Biochemist: The target is the chi subunit of DNA polymerase III from Gammaproteobacteria, and the binder is a nanobody.

Target sequence: MTRIDFYLLSSKHANASERTACRLAEKAYNLRHAIYIHTGSQQRTAQMDNLLWTFRDGSFIPHQMHGQDESHNSPVIIGHQTSPDEELTTHHQLLINLDQTVPSFFSRFERVAEIVSADEQQRQAARERFRFYRERGYELETHELAG

Starting nanobody: QVQLVESGGGLVQAGDSLRLSCAASGRTFKRYFDGWFRQALGKEREFVAVITSRGGRTYYTDSVKGRFTISRDNAKNTVYLQMNSLKPEDTAVYYCARREVTYIPSTGRYDLGEYWGQGTQVTVSS

A model of the two together, with the target as the first chain:
């Protein structure tokens, strides 16, 4: 059954959510997990793709955007899909959600990390996502991070 | 398994160019990424550039975009870093690195390999 972790950030820095996603992805990657980072747009997907190379000095996490022309999947895939496909069949351990809504295919993952910025509008959207999971009986934990 | 040997470092003046080479020995059928990193005196190692195993995609840190170019010659199993318009802040030991990745369907996990060269010094004087 999918486990849901909410990460509440106190930092108001513009990239706080994206950098937190990178740190969570690095942690899971070091455990040899397959990770999907769900953004909300092509622009955010491209930004995350670049940031994952540069967010920390010495970072060397193999990753790709969804649909890149490679013969093998990377351990981290970044995308903004509205539905699952064959490329994600191997990426079922961790979904990192940077979008305002819950992806329809979240339940294919063992774990979902919901990133919540300090922005009040984004916190309101996150309360809706929290309610969505709670109403469906998923195990929920909340973590407060300085950001 | 895989050994990486850098060459091409040296002392140059600001505005000069250098080309670093990273020769890889050993055969692999795994997916991998080759990269260049650098470490200035008293600082942590930082990402410079990365290229995929078939040379299809490249990525650069912001401070080198437009000046440095990473490339690969697969016949020679060699990765290059062409460094143009060098600046004193580019002074560092430059390391070649390879990250190998293999997906294991039975466990849903990845097997990881990581290899580093010994480094080559690049010094850019005013």
């Amino acid at each position: 059954m999918t486990r849901i972790d909410f990460y509440l950030l106190s930092s108001k820095h513009a990239n706080a959510s994206e950098r937190t996603a990178c740190r969570l992805a690095e942690k899971a990657y070091n455990l040899r997990h397959a990770i999907y980072i769900h953004t909300g747009s092509q622009q955010r997907t491209a930004q995350m793709d670049n940031l994952l190379w540069t967010f920390r000095d010495g970072s060397f996490i193999p990753h790709q955007m969804h649909g890149q022309d490679e013969s093998h999947n990377s351990p981290v895939i970044i995308g903004h899909q509205t539905s699952p496909d064959e490329e994600l069949t191997t990426h079922h351990q961790l979904l990192i959600n940077l979008d305002q809504t819950v992806p329809s295919f979240f339940s294919r993952f063992e774990r979902v990390a919901e990133i919540v910025s300090a922005d009040e509008q984004q916190r309101q959207a996150a309360r809706e996502r929290f309610r969505f999971y709670r109403e469906r009986g998923y195990e929920l934990e909340t973590h407060e991070l300085a950001g | 398994q895989v050994q990486l040997v850098e060459s091409g470092g040296g002392l140059v003046q600001a505005g000069d160019s250098l080309r670093l080479s990273c020769a890889a020995s050993g055969r692999t059928f795994k997916r991998y990424f080759d990269g260049w990193f650098r470490q200035a005196l008293g600082k942590e190692r930082e990402f410079v550039a990365v290229i995929t195993s078939r040379g299809g995609r490249t990525y650069y840190t912001d401070s080198v975009k437009g000046r440095f170019t990473i490339s690969r010659d697969n016949a020679k199993n060699t990765v290059y870093l062409q460094m143009n318009s060098l600046k004193p802040e580019d002074t560092a030991v430059y390391y070649c690195a390879r990250r190998e990745v293999t997906y294991i369907p039975s466990t849903g996990r990845y097997d990881l390999g990581e290899y580093w060269g010994q480094g080559t010094q690049v010094t850019v004087s005013s």

Where is the site?

Structural biologist: It is mostly target loops, including R32–H33, D57–P62, S71–P75 and T90–Q93, with Y29 and W53 on helices. Numbering runs sequentially along each chain, without an antibody scheme. All structures and binding outcomes here are computed, and none has been measured.

Biochemist: Each mutant is built on the best design so far, the reference. What do F33H in the nanobody's CDR1 and V101T in CDR3 do?

Structural biologist: The mutant scores far below the starting design. In the reference, F33 lies against target W53, F60 and P62, and V101 against P62 and P75. Making both more polar plausibly weakens that hydrophobic patch, but the mutant cannot be placed reliably, so its contacts are unknown.

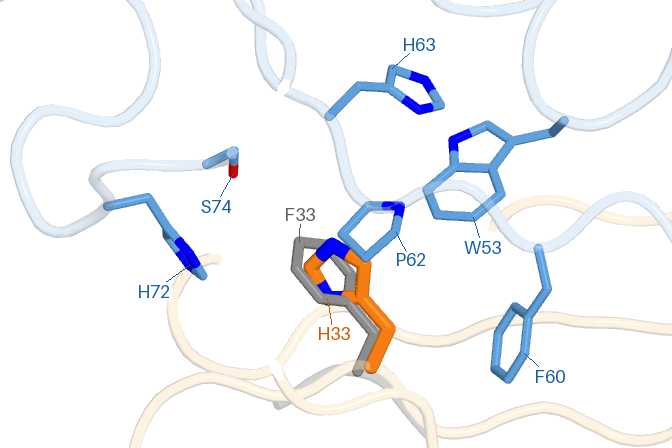
F33H near target W53, F60 and P62, with the old side chain gray, the new one orange and target residues blue. Only one of the repeated predictions is pictured each time, with dashes for its possible hydrogen bonds; only those that persist from model to model count as bonds in the text.

Biochemist: What about T52R in CDR2 with R98L in CDR3?

Structural biologist: That is predicted to be severely damaging. Binder T52 has no consistent partner, and R98 only grazes target F60. No trustworthy binding mode emerges for the mutant, so contacts don't explain the drop.

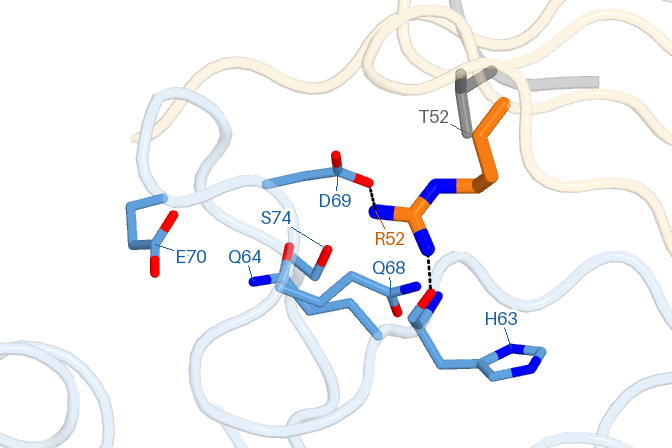
T52R with target H63, Q64 and Q68–E70.

Biochemist: And Y59N in CDR2 with Y110A in CDR3?

Structural biologist: It is expected to be a weaker binder. N59 still touches target W53 but loses the tyrosine's hydrogen bond to D49. A110 keeps the backbone pairing with target R32 and touches P75, but gives up A34 and S74. The lost aromatic surface probably outweighs a new hydrogen bond from binder Y103 to target T90.

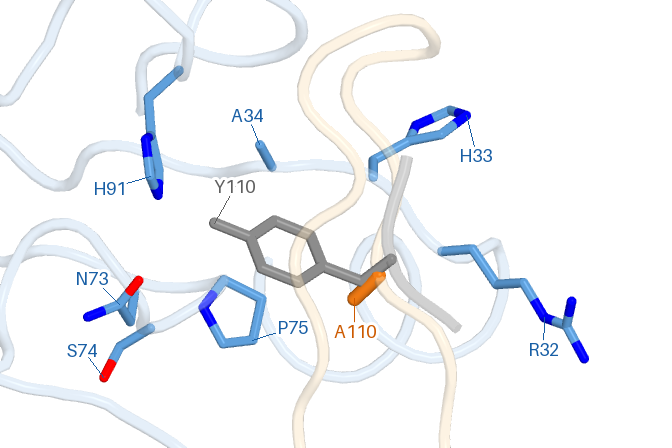
Y110A with target R32, A34, S74 and P75.

Biochemist: How do R99Q and Y110W, both in CDR3, fare?

Structural biologist: They are predicted to be beneficial, and this mutant becomes the reference. Q99 keeps the hydrogen bond to target Y29 and adds one to the F60 backbone. W110 loses the tyrosine's hydrogen bond to target S74, but its larger ring covers N73 as well as A34, S74 and P75. Either substitution could supply the gain.

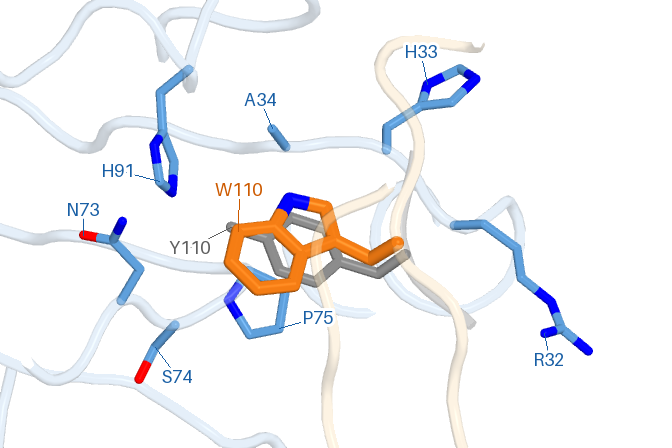
Y110W with target A34 and N73–P75.

Biochemist: What happens with R54L in CDR2 and V101L?

Structural biologist: The pair is predicted to be neutral, so the reference stands. Position 54 skims the target with either side chain. L101 rests on target P62 and P75 just as valine does, suggesting room for a larger aliphatic residue but no reward.

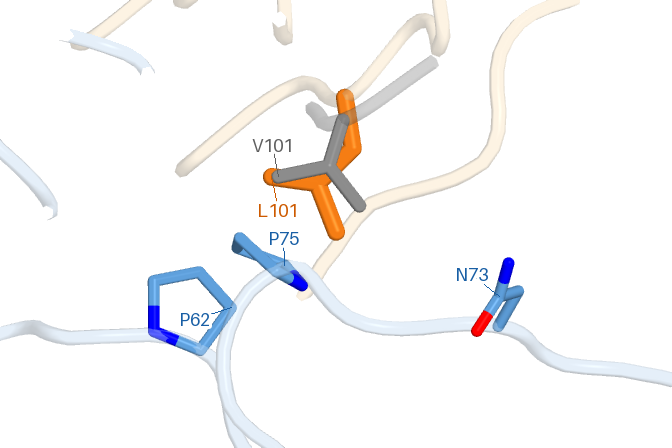
V101L with target P62, N73 and P75.

Biochemist: And R31N in CDR1 with R109L in CDR3?

Structural biologist: This mutant scores above the reference and replaces it. In the previous reference, R31 only brushes target N73, whereas N31 sits against it and hydrogen-bonds to its backbone. L109 gives up hydrogen bonds to target L31 and H33 but stays against R32, to which binder W110 gains another backbone hydrogen bond. Removing positive charge beside target R32 may help, though neither substitution is isolated.

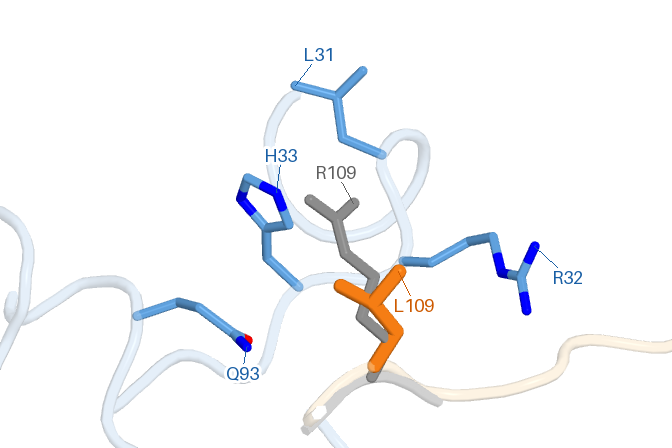
R109L with target L31, R32 and H33.

Biochemist: What does F33Y with R54S give?

Structural biologist: It scores about level with the reference, which stays. Y33 keeps the packing on target W53, F60 and P62, loses H72, and hydrogen-bonds to S74 and the H63 backbone. S54 drops the arginine's bond to the target S71 backbone. These changes may cancel, or each may matter little.

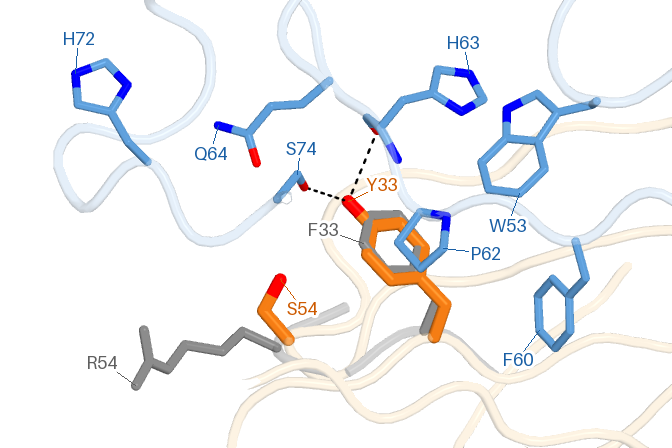
F33Y and R54S with target W53, F60, P62, H63 and S74.

Biochemist: How about F33K with G108D in CDR3?

Structural biologist: A much weaker binder is expected. K33 hydrogen-bonds to the target H63 backbone but loses the ring's packing on W53, F60, P62 and H72. D108 adds side-chain hydrogen bonds to target H92 and Q93, yet sits near the like charge of target E110. Lost packing and repulsion could both contribute.

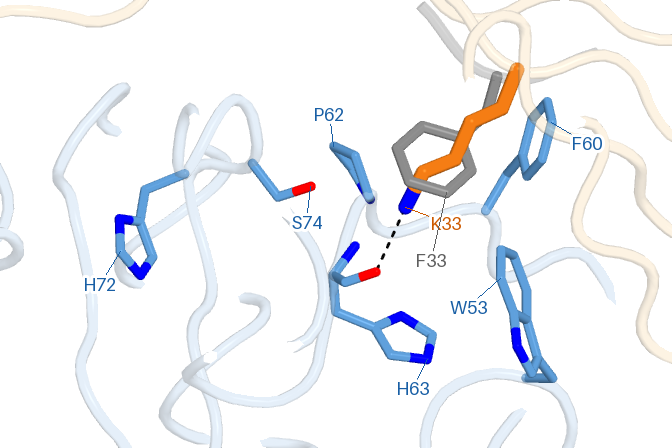
F33K with target W53, F60, P62 and H63.

Biochemist: And F33Y with D111E in CDR3?

Structural biologist: These are predicted to be tolerated, without displacing the reference. Y33 again bonds to target H63 and S74. The longer E111 forms a salt bridge with target R32, which D111 hardly reaches, while binder W110 loses its extra bond to R32. Exposed salt bridges often yield little, because water competes for both charges.

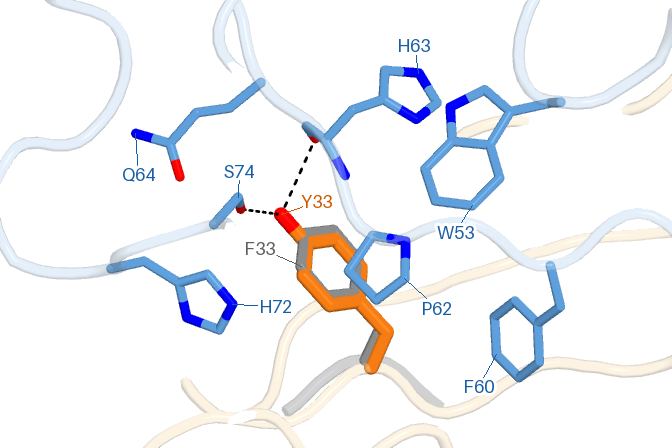
F33Y with target W53, F60, P62, H63 and S74.

Biochemist: What if F33Y comes with T52S?

Structural biologist: Again the prediction is neutral. Y33 keeps the phenylalanine's packing and hydrogen-bonds to target H72 and the H63 backbone, while S52, like threonine, only grazes H72. Across these tyrosine mutants, the ring appears to matter more than the hydroxyl.

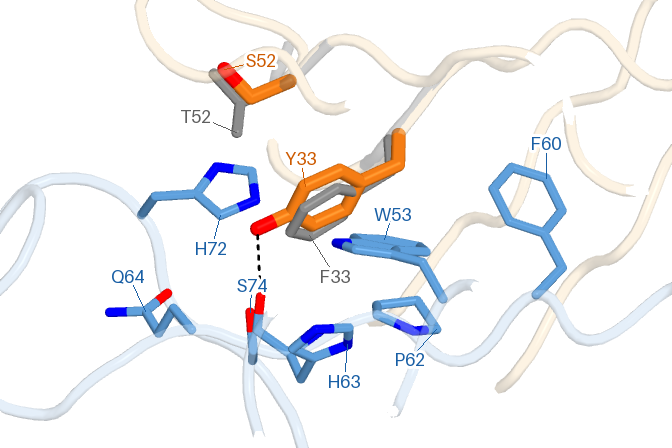
F33Y and T52S with target W53, F60, P62, H63 and H72.

Biochemist: What about R54Y and L109M?

Structural biologist: The mutant scores much the same as the reference and is not kept. Y54 trades the hydrogen bond to target S71 for packing against E70. M109 lies along target R32 as leucine does, so either nonpolar chain seems to suit that arginine's aliphatic stem.

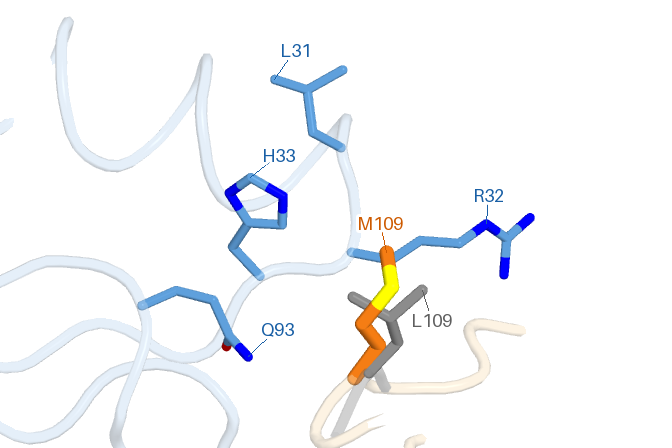
L109M with target L31, R32 and H33.

Biochemist: And Y103G with I104E, both in CDR3?

Structural biologist: They are predicted to be strongly deleterious. Y103 rests on target T90 and I104 brushes R32, but neither replacement has a steady partner. Further along, binder G108 loses target Q93, L109 loses R32, and W110 loses its backbone pairing with R32. That suggests the loop shifts, perhaps through glycine's flexibility or the new charge.

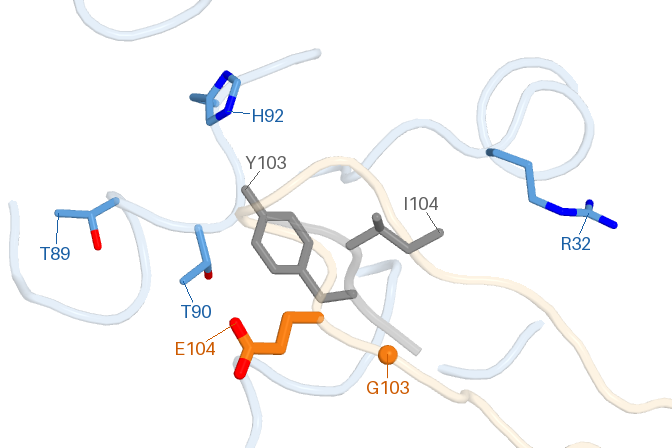
Y103G and I104E with target R32 and T90.

Biochemist: How do N31S and V50K, in CDR1 and CDR2, compare?

Structural biologist: They score far below the reference. S31 loses the hydrogen bond to target N73. K50 still touches target W53 and F60, as valine does, and bonds to the backbones of W53, D57 and S59, but binder R45 loses its backbone pairing with target G58. Burying a charge beside those rings is probably costly, although S31 may share the blame.

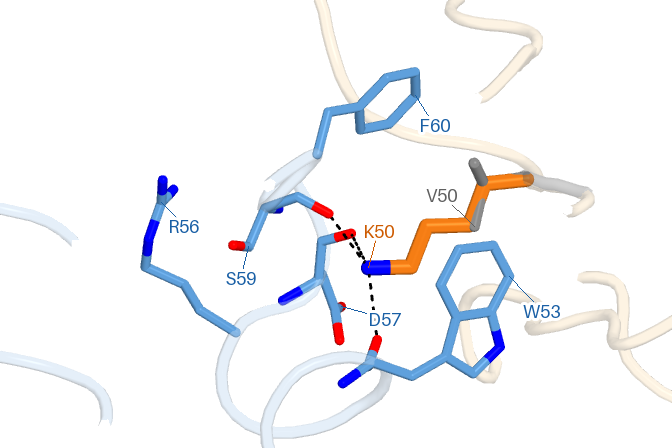
V50K with target W53, D57, S59 and F60, the old binder laid onto the new pose.

Biochemist: What do R54S and Q99K do together?

Structural biologist: They are predicted to be tolerated, leaving the reference unchanged. S54 again lacks a steady partner. K99 keeps the hydrogen bond to target Y29 and the packing on F60 and P62, but not the bond to the F60 backbone, which therefore looks dispensable.

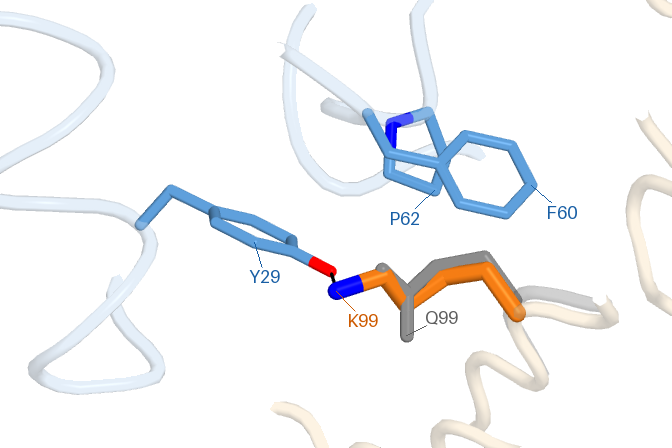
Q99K with target Y29, F60 and P62.

Biochemist: And S53T with R57K, both in CDR2?

Structural biologist: The predicted effect is neutral. T53 loses the serine's hydrogen bond to target H72. R57 lies against target Q68, whereas K57 only skims D49, M65 and Q68. These contacts seem to contribute little.

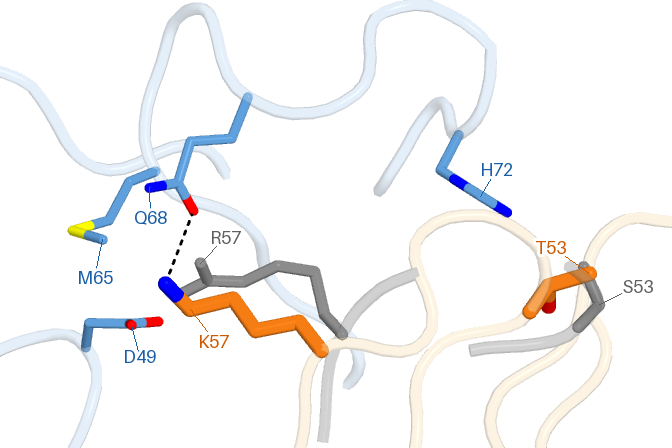
R57K and S53T with target D49, M65, Q68 and H72.

Biochemist: Which design is best overall?

Structural biologist: The one carrying R31N, R99Q, R109L and Y110W. It scores far above the start, though its predicted interface is only moderately confident.

Final nanobody: QVQLVESGGGLVQAGDSLRLSCAASGRTFKNYFDGWFRQALGKEREFVAVITSRGGRTYYTDSVKGRFTISRDNAKNTVYLQMNSLKPEDTAVYYCARQEVTYIPSTGLWDLGEYWGQGTQVTVSS

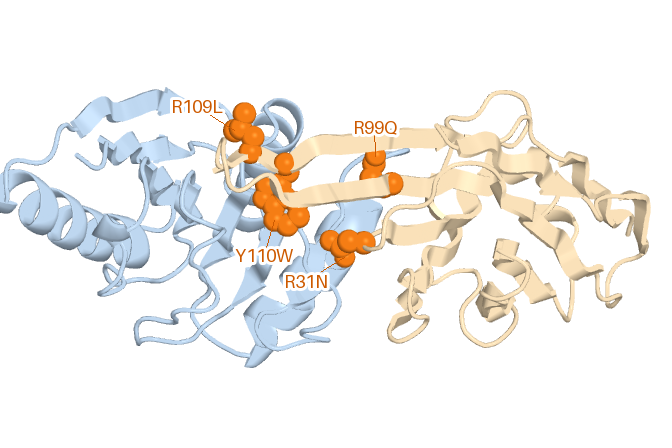
The final complex, target pale blue and binder pale orange, with side chains that differ from the start as orange spheres.

Biochemist: So what does this target want from a binder?

Structural biologist: The predictions favor nonpolar cover over target W53, F60 and P62: phenylalanine or tyrosine at binder position 33, valine at 50, and valine or leucine at 101, alongside framework F37 and F47. They also favor a large aromatic at binder 110, over target A34 and N73–P75, with leucine or methionine at 109 against target R32. Glutamine or lysine at binder 99 reaches target Y29, and asparagine at 31 suits target N73. Binder Y59, Y103 and I104 look worth keeping, as do the backbone pairings with target R32 and G58. Binder positions 53, 54 and 57 seem permissive.

Since the substitutions come in pairs, individual credit remains an inference. Still, the predictions argue against charged or strongly polar residues on the hydrophobic patch, against stripping aromatic side chains from CDR3, against combining T52R with R98L, and against trading packing for extra hydrogen bonds.